Antibody variants against a bacterial HTH transcriptional regulator

The target is a bacterial transcriptional regulator of the helix-turn-helix (HTH) superfamily.

Target sequence: MSKIFCPLHLTMQIIGTKWKPLVLFHLLDGPLRSGILQKKIPEISIKMFTQTVRELERDGLIQRTVYPEVPPRVDYTLTPEGQSLDSILKSLDTWGRERFSS

Starting antibody Fv, numbered sequentially along its heavy (H:) and light (L:) chains: VH: EVQLVQSGAEVKKPGESLKISCKGSGYDVNYYWIAWVRQMPGKGLEWMGMIYRYYSLIRYSPSFQGQVTISADKSITTAYLQWSSLKASDTAMYYCARVDHNRGRIIDYWGQGTLVTVSS VL: DIVMTQTPLSSPVTLGQPASISCRSSQSLVLFFGINYLSWLQQRPGQPPRLLIYKASTRASGVPDRFSGSGAGTDFTLKISRVEAEDVGVYYCMQYWGLPLTFGGGTKVEIK

Predicted complex (target, then binder):
């Protein structure tokens, strides 16, 4: 490892974008259809949504499942690692709500 | 019509095993959680845990972790609640219920209940 | 665990009069987009629970409009504007902000 190491920096490299925390947050309650998940994130484009879920899957935080239907449908679910972010994501939401709503 | 049909009442002795069932119909059971909820005689409701059948994802309440086993049969639309060794304090009504995680894990449909009586 | 506290424990009510049930949580139930993760359930005598209200104020399908929910954060109220005989039973609040899912202790509504 020749790179500078900080655990927080590494964490932010995998979840520290505008859309990744929002995708992960909506999956905390269970698996969602691709289209439903996208609709839960207002203003995200289909291109940005597709890129976001591809990166989260590559990083092992979500799992993509294709149902053998016609037409095929796609679900996303959190991996065990992705699910371990539950309290962290909720703490960020609580902090932001307290910081900006009063 | 969404329906959850549970197995019938049970009378057991302490130390016996038991497996009760909940069969969902009228919706695609593979895409919802099934929760188990205990109601002790004259008491309120306690969430025991839930299972998402398609992925066999299981979540237990800390109070029930290790006390019961929640499972499902993938080939039939049935979820199970199981004890390896019943206690008299397990005497209660047990409900299964559907959890809709698309609406934040609300519990929207309930089974009729299974009364379990454990006495010596 | 999030503790849910209901008051009163019992609410005897004259037919046609209003009833009001309070539920307080040990922490805020607000999450993403300002949604309150609180539901109300009705359990009629000898029956399983039934969903009445979710998101603190949204009536479930088939629930009469005499049932209404209000409140936010930690303090929530279920109101029955005109109690009918079929409304007798125990009412529970439930939080679904986080696991474990937890319920209030229940409020018995009965006709006096």
């Amino acid at each position: 490892m020749s790179k500078i190491f900080c655990p927080l920096h590494l964490t932010m490299q995998i979840i520290g974008t505008k859309w990744k925390p929002l995708v992960l947050f909506h999956l905390l309650d269970g698996p969602l259809r691709s289209g439903i998940l996208q609709k839960k994130i207002p203003e995200i484009s289909i291109k940005m949504f597709t890129q976001t879920v591809r990166e989260l899957e590559r990083d092992g935080l979500i799992q993509r499942t294709v149902y053998p239907e016609v037409p095929p449908r796609v679900d996303y679910t959190l991996t065990p690692e992705g699910q371990s972010l539950d309290s962290i994501l909720k703490s960020l939401d609580t902090w932001g709500r307290e910081r900006f709503s009063s | 019509e969404v329906q959850l049909v549970q197995s019938g009442a049970e009378v057991k002795k302490p130390g016996e095993s038991l497996k009760i069932s909940c069969k969902g119909s009228g919706y695609d059971v593979n895409y919802y959680w099934i929760a188990w909820v205990r109601q002790m005689p004259g008491k309120g409701l306690e969430w025991m845990g839930m299972i998402y059948r398609y992925y066999s994802l299981i979540r237990y309440s800390p109070s029930f972790q290790g006390q019961v086993t929640i499972s499902a049969d993938k080939s039939i639309t049935t979820a199970y609640l199981q004890w390896s060794s019943l206690k008299a304090s397990d005497t209660a009504m047990y409900y299964c219920a559907r959890v809709d995680h698309n609406r934040g894990r609300i519990i929207d449909y309930w089974g009729q209940g299974t009364l379990v009586t454990v006495s010596s | 665990d999030i503790v849910m506290t209901q008051t009163p424990l019992s609410s005897p009510v004259t037919l046609g009069q209003p009833a009001s049930i309070s539920c307080r949580s040990s922490q805020s139930l607000v999450l993403f987009f300002g949604i309150n993760y609180l539901s109300w359930l009705q359990q009629r005598p000898g029956q399983p629970p039934r969903l009445l209200i979710y998101k603190a104020s949204t009536r479930a399908s088939g629930v009469p409009d005499r049932f209404s929910g209000s409140g936010a954060g930690t303090d929530f109220t279920l109101k029955i504007s005109r109690v009918e005989a079929e409304d007798v039973g125990v009412y529970y609040c439930m939080q679904y902000w986080g696991l474990p899912l937890t319920f209030g202790g229940g409020t018995k509504v009965e006709i006096k």

All structures and binding outcomes described here are computed predictions, not measurements.

The first mutant is H:Trp33Asn, in CDR-H1. The starting design cannot be placed reliably on the target, so the tryptophan has no contacts to assign. Computed binding goes down. The mutant's placement is also uncertain, so there is no structural account of why the small amide fares worse than the indole.

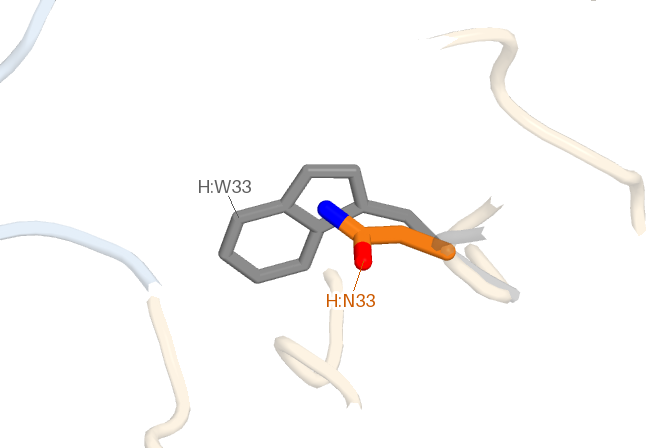
H:Trp33Asn with the old binder overlaid on the new pose, old side chain gray and new orange; target residues, blue in close-ups, are too distant to be drawn here. These views use one predicted model apiece and draw its polar contacts as dashes; a bond that most other predictions lack is treated as absent in the text.

Next, H:Tyr52Asn and H:Leu57His go together into CDR-H2 of the starting design, where the partners of both old residues are undefined. The pair is predicted to be deleterious. No dependable pose emerges, and the cost cannot be divided between removing the aromatic ring and making the leucine position more polar.

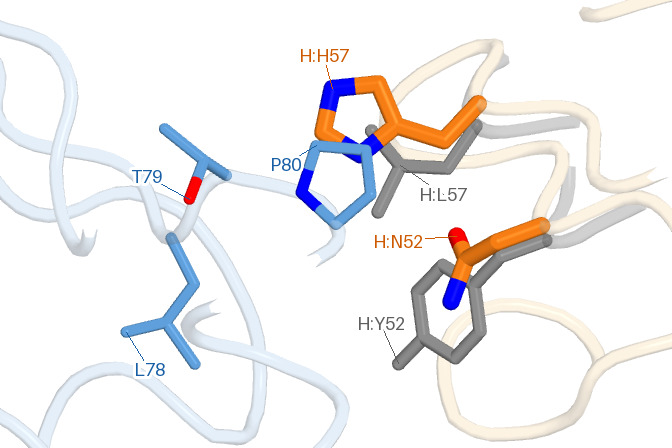
H:Tyr52Asn and H:Leu57His, with the old binder overlaid on the new pose and target Leu78, Thr79 and Pro80 drawn.

H:Tyr54Glu puts a negative charge in CDR-H2, while L:Leu31Phe enlarges a hydrophobic side chain in CDR-L1. Again the original contacts are unknown. Together the changes are expected to reduce affinity, and the starting design remains the running best. The complex is still poorly defined, and either change could be responsible.

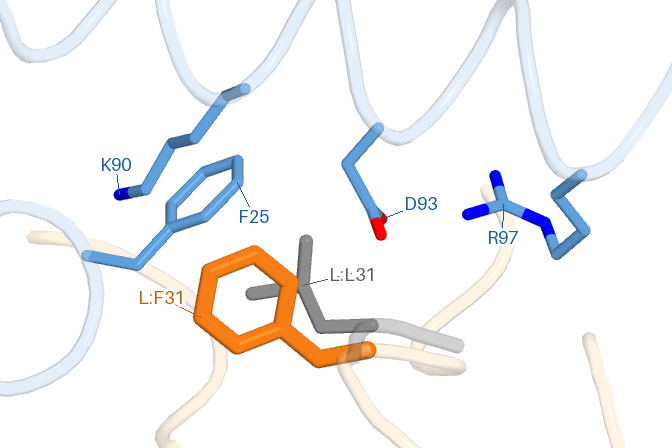
L:Leu31Phe with target Phe25, Lys90, Asp93 and Arg97.

H:Gly104Leu adds a side chain in CDR-H3, at a glycine whose position against the target is unsettled. The result is a predicted loss. With no trustworthy pose, contacts cannot explain it, although the loop may need a backbone conformation that glycine adopts more easily than leucine.

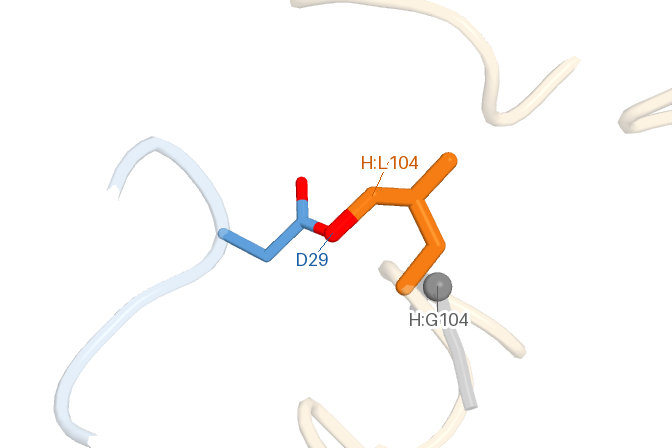
H:Gly104Leu with target Asp29.

In CDR-L1, L:Phe33Tyr adds a hydroxyl and L:Tyr37Arg exchanges a ring for a positive charge. Neither old residue has assignable contacts. Computed binding goes up sharply, and this mutant becomes the running best, with both changes carried forward. The antibody now has a defined pose, in which L:Arg37 forms a salt bridge with target Asp29 and L:Tyr33 only grazes target His26, Lys40 and Pro42. The charge pair looks like the stronger explanation, since it could anchor the antibody to a target loop, but neither change is tested alone.

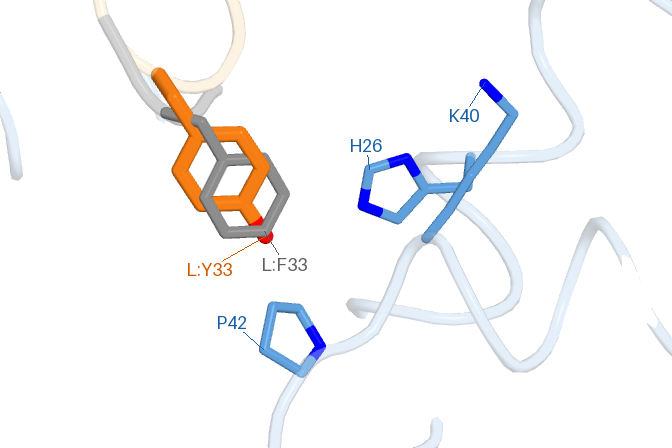
L:Phe33Tyr with target His26, Lys40 and Pro42.

L:Leu31Val shortens a CDR-L1 residue that, in the running best, lies against Phe25, Lys90 and Asp93 on the target's helices. The predicted loss is large, and the antibody can no longer be placed with confidence. Leucine probably has the reach to meet both the phenylalanine ring and the aliphatic stem of the lysine, whereas valine, one carbon smaller and branched nearer the backbone, may leave a gap.

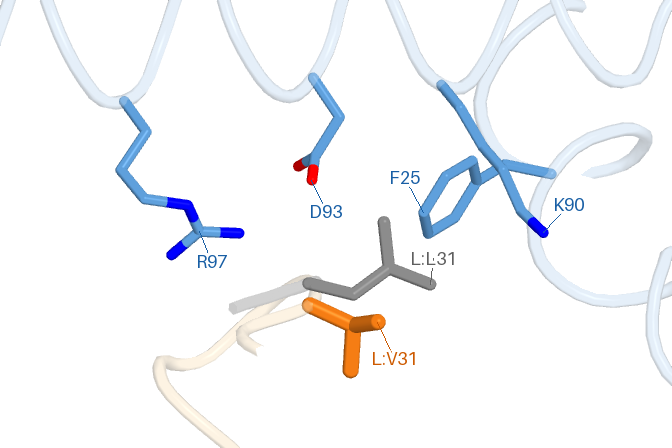
L:Leu31Val with target Phe25, Lys90, Asp93 and Arg97.

H:Arg105His replaces a CDR-H3 arginine that rests on target Asp29, forms a salt bridge with it and hydrogen bonds to the backbone of target Leu28 and Asp29. The change is predicted to be neutral and is not kept. Histidine retains the packing and the backbone bond at Asp29, but the salt bridge and the Leu28 bond disappear, as does a contact between H:Trp33 and target Gly30. The arginine's extra interactions seem to bring little net benefit, perhaps because L:Arg37 already pairs with the same carboxylate.

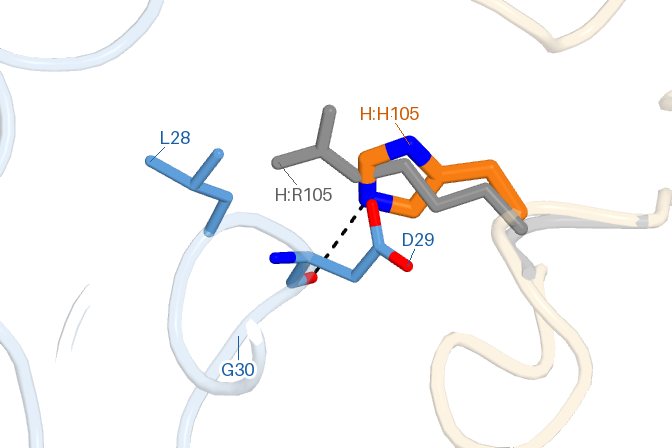
H:Arg105His with target Leu28, Asp29 and Gly30.

H:His101Asp and H:Asn102Leu alter neighbors in CDR-H3. The histidine lies along target Asp29, Gly30 and Pro31 and hydrogen bonds to the Pro31 backbone, while the asparagine just brushes target Leu32, Ile36 and Lys40. This mutant is expected to reduce affinity greatly. Its pose becomes unreliable. Placing a carboxylate beside target Asp29 could be repulsive, though the leucine may contribute too.

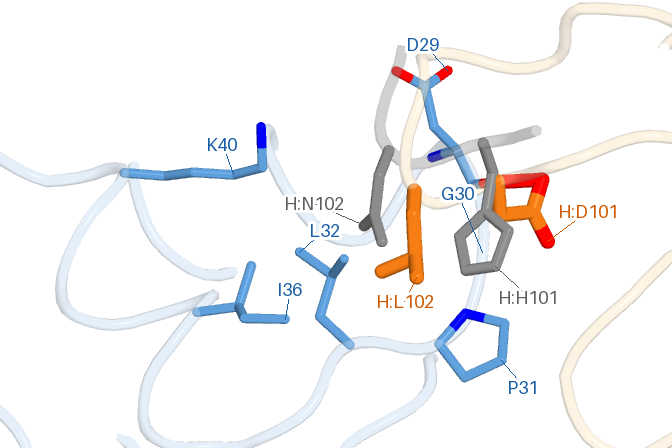
H:His101Asp and H:Asn102Leu with target Asp29, Gly30, Pro31, Leu32, Ile36 and Lys40.

H:His101Tyr changes only that histidine, with its contacts along target Asp29 to Pro31. Computed binding drops steeply, and again there is no credible pose. An aromatic ring is evidently not enough here. The likely requirement is the imidazole's compact shape together with a nitrogen positioned to bond to the target backbone, which neither tyrosine nor aspartate reproduces.

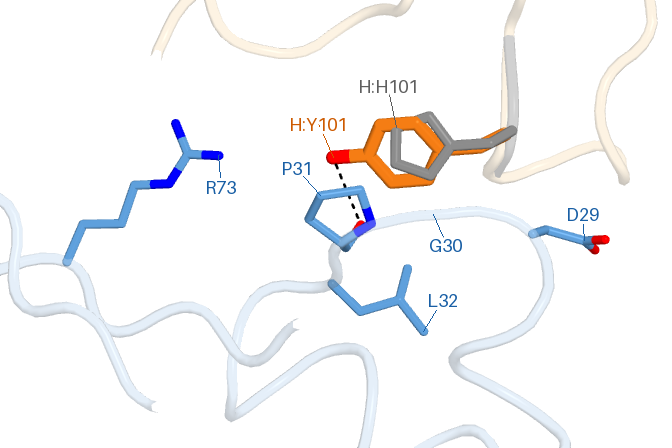
H:His101Tyr with target Asp29, Gly30, Pro31, Leu32 and Arg73.

H:Asn102Glu leaves the histidine in place and replaces the asparagine that skims target Leu32, Ile36 and Lys40. It is predicted to be beneficial and joins the running best. Glutamate makes fuller contact with Leu32 and Ile36, and its backbone hydrogen bonds to Lys40. The extra methylene probably helps it reach the hydrophobic pair. A negative charge may also suit the nearby lysine, although no salt bridge is modelled.

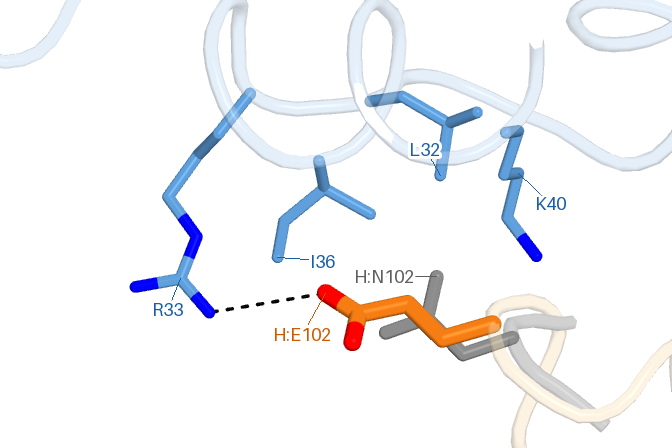
H:Asn102Glu with target Leu32, Arg33, Ile36 and Lys40.

H:Tyr55Phe removes the hydroxyl from a CDR-H2 ring that sits against target Pro31 and Thr65. Computed binding is essentially unchanged, so the tyrosine stays. Phenylalanine keeps both contacts and adds the target strand residues Asp75 and Thr77, while L:Tyr33 loses touch with target Pro42. The ring appears to do the work at this position, with the hydroxyl dispensable.

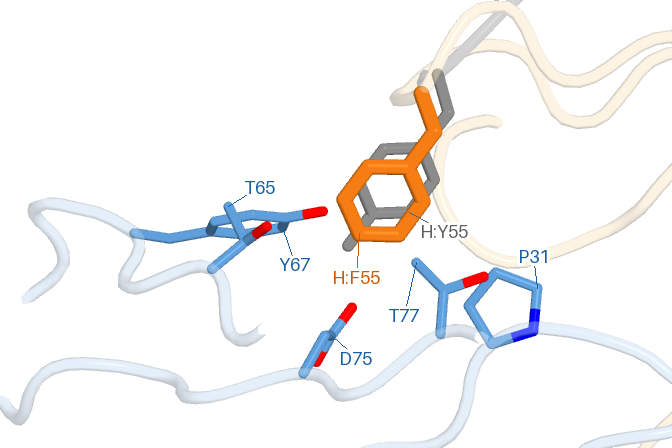
H:Tyr55Phe with target Pro31, Thr65, Tyr67, Asp75 and Thr77.

L:Val30Glu introduces an acid where a CDR-L1 valine leans on target Arg97. No appreciable effect on affinity is expected, and the running best stands. The glutamate still contacts Arg97 and adds a salt bridge, and the backbones of both L:Glu30 and L:Phe32 hydrogen bond to that arginine. Meanwhile L:Tyr33 gives up a hydrogen bond to the backbone of target Lys40. That loss, or the cost of stripping water from two charged groups, may cancel the new interactions.

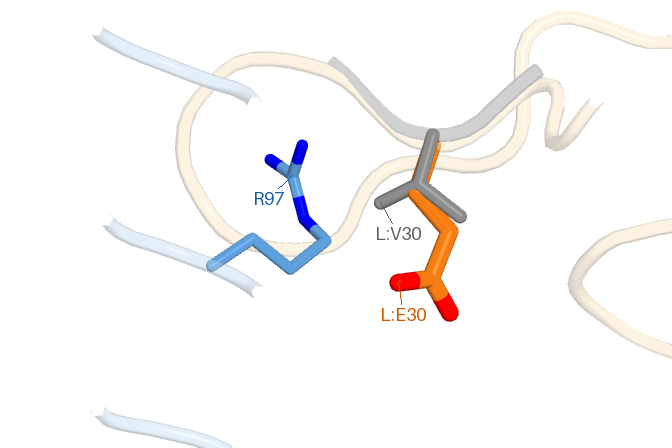
L:Val30Glu with target Arg97.

In CDR-L3, L:Trp97Met replaces a tryptophan that lies against target Lys90 and also hydrogen bonds to it through its own backbone. This gives a predicted loss, and the tryptophan is retained. Methionine preserves the backbone bond but not the packing, and the bond from L:Tyr33 to the target Lys40 backbone goes as well. A broad, rigid indole probably supports the long lysine side chain better than a narrow, flexible thioether can.

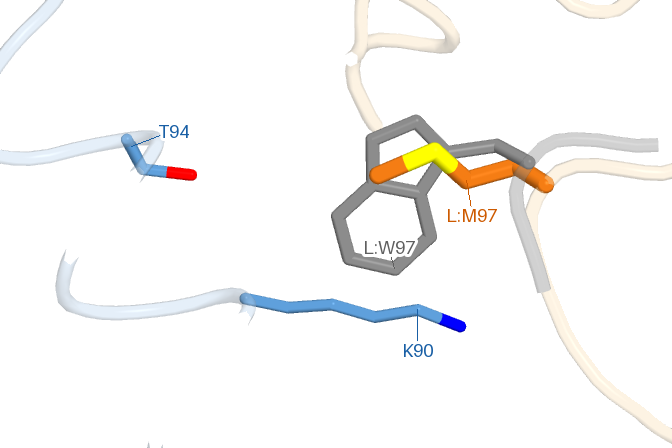
L:Trp97Met with target Lys90 and Thr94.

H:Arg105Pro returns to the CDR-H3 arginine that pairs with target Asp29 and bonds to the backbone of target Leu28 and Asp29. The change is expected to enhance affinity and is carried into the running best. Proline simply rests against Asp29, with none of those polar interactions. Elsewhere, L:Phe32 regains a backbone hydrogen bond to target Arg97 that had lapsed with H:Asn102Glu, and L:Tyr33 loses its contact with target Pro42. The contacts alone do not account for the gain. The neutral histidine mutant suggests that the salt bridge is expendable, and proline may additionally stiffen the loop in a suitable shape.

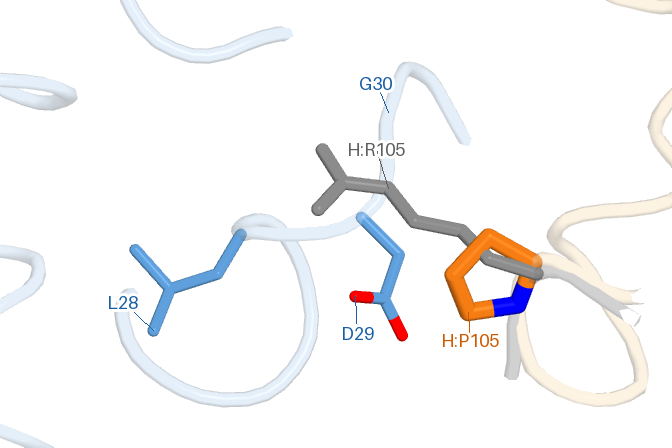
H:Arg105Pro with target Leu28, Asp29 and Gly30.

H:Leu57Ile moves the branch point of a CDR-H2 side chain that touches target Pro31. Computed binding holds level, and the change is not adopted. Isoleucine meets the same proline, and L:Tyr33 recovers its contact with target Pro42. Either isomer seems to supply the nonpolar surface needed.

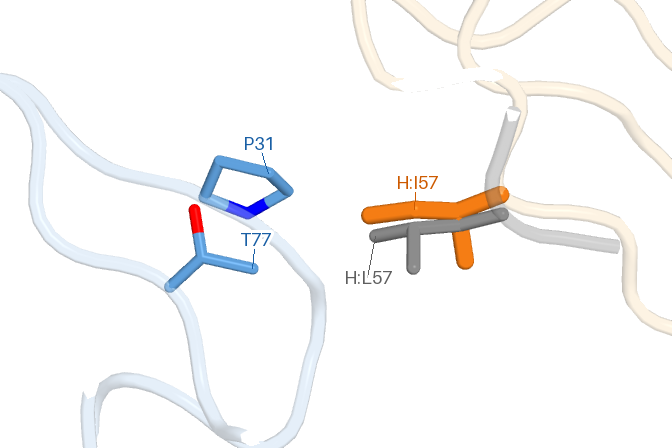
H:Leu57Ile with target Pro31 and Thr77.

The best design overall carries L:Phe33Tyr, L:Tyr37Arg, H:Asn102Glu and H:Arg105Pro. It shows a large predicted gain over the start, and its interface is modelled with moderate confidence.

Final sequence: VH: EVQLVQSGAEVKKPGESLKISCKGSGYDVNYYWIAWVRQMPGKGLEWMGMIYRYYSLIRYSPSFQGQVTISADKSITTAYLQWSSLKASDTAMYYCARVDHERGPIIDYWGQGTLVTVSS VL: DIVMTQTPLSSPVTLGQPASISCRSSQSLVLFYGINRLSWLQQRPGQPPRLLIYKASTRASGVPDRFSGSGAGTDFTLKISRVEAEDVGVYYCMQYWGLPLTFGGGTKVEIK

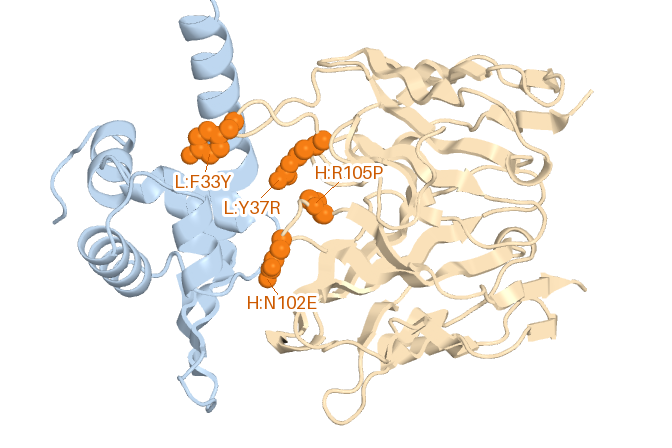
The whole final complex, with the target pale blue, the binder pale orange and the side chains that differ from the start as orange spheres.

The predictions favor a binder that surrounds the target loop from Asp29 to Leu32. They favor arginine at L:37 to pair with Asp29, bearing in mind that it is only tested alongside L:Tyr33. In CDR-H3 they prefer histidine at H:101 to follow the loop and bond to its backbone, glutamate at H:102 to reach target Ile36 and Lys40, and proline at H:105 over another positive charge near Asp29. H:Trp33, H:Tyr52, an aromatic ring at H:55 and a branched aliphatic residue at H:57 complete the enclosure around target Gly30 and Pro31.

On the target's helices, the predictions favor substantial hydrophobic side chains: leucine at L:31 against target Phe25 and Lys90, and tryptophan at L:97 against that same lysine. The changes most clearly to avoid are shortening L:Leu31 and replacing H:His101, followed by giving up either H:Trp33 or L:Trp97, or adding bulk at H:Gly104. Extra charge pairs do not necessarily improve computed binding, as the salt bridge to target Arg97 shows, and close fit appears to count for more.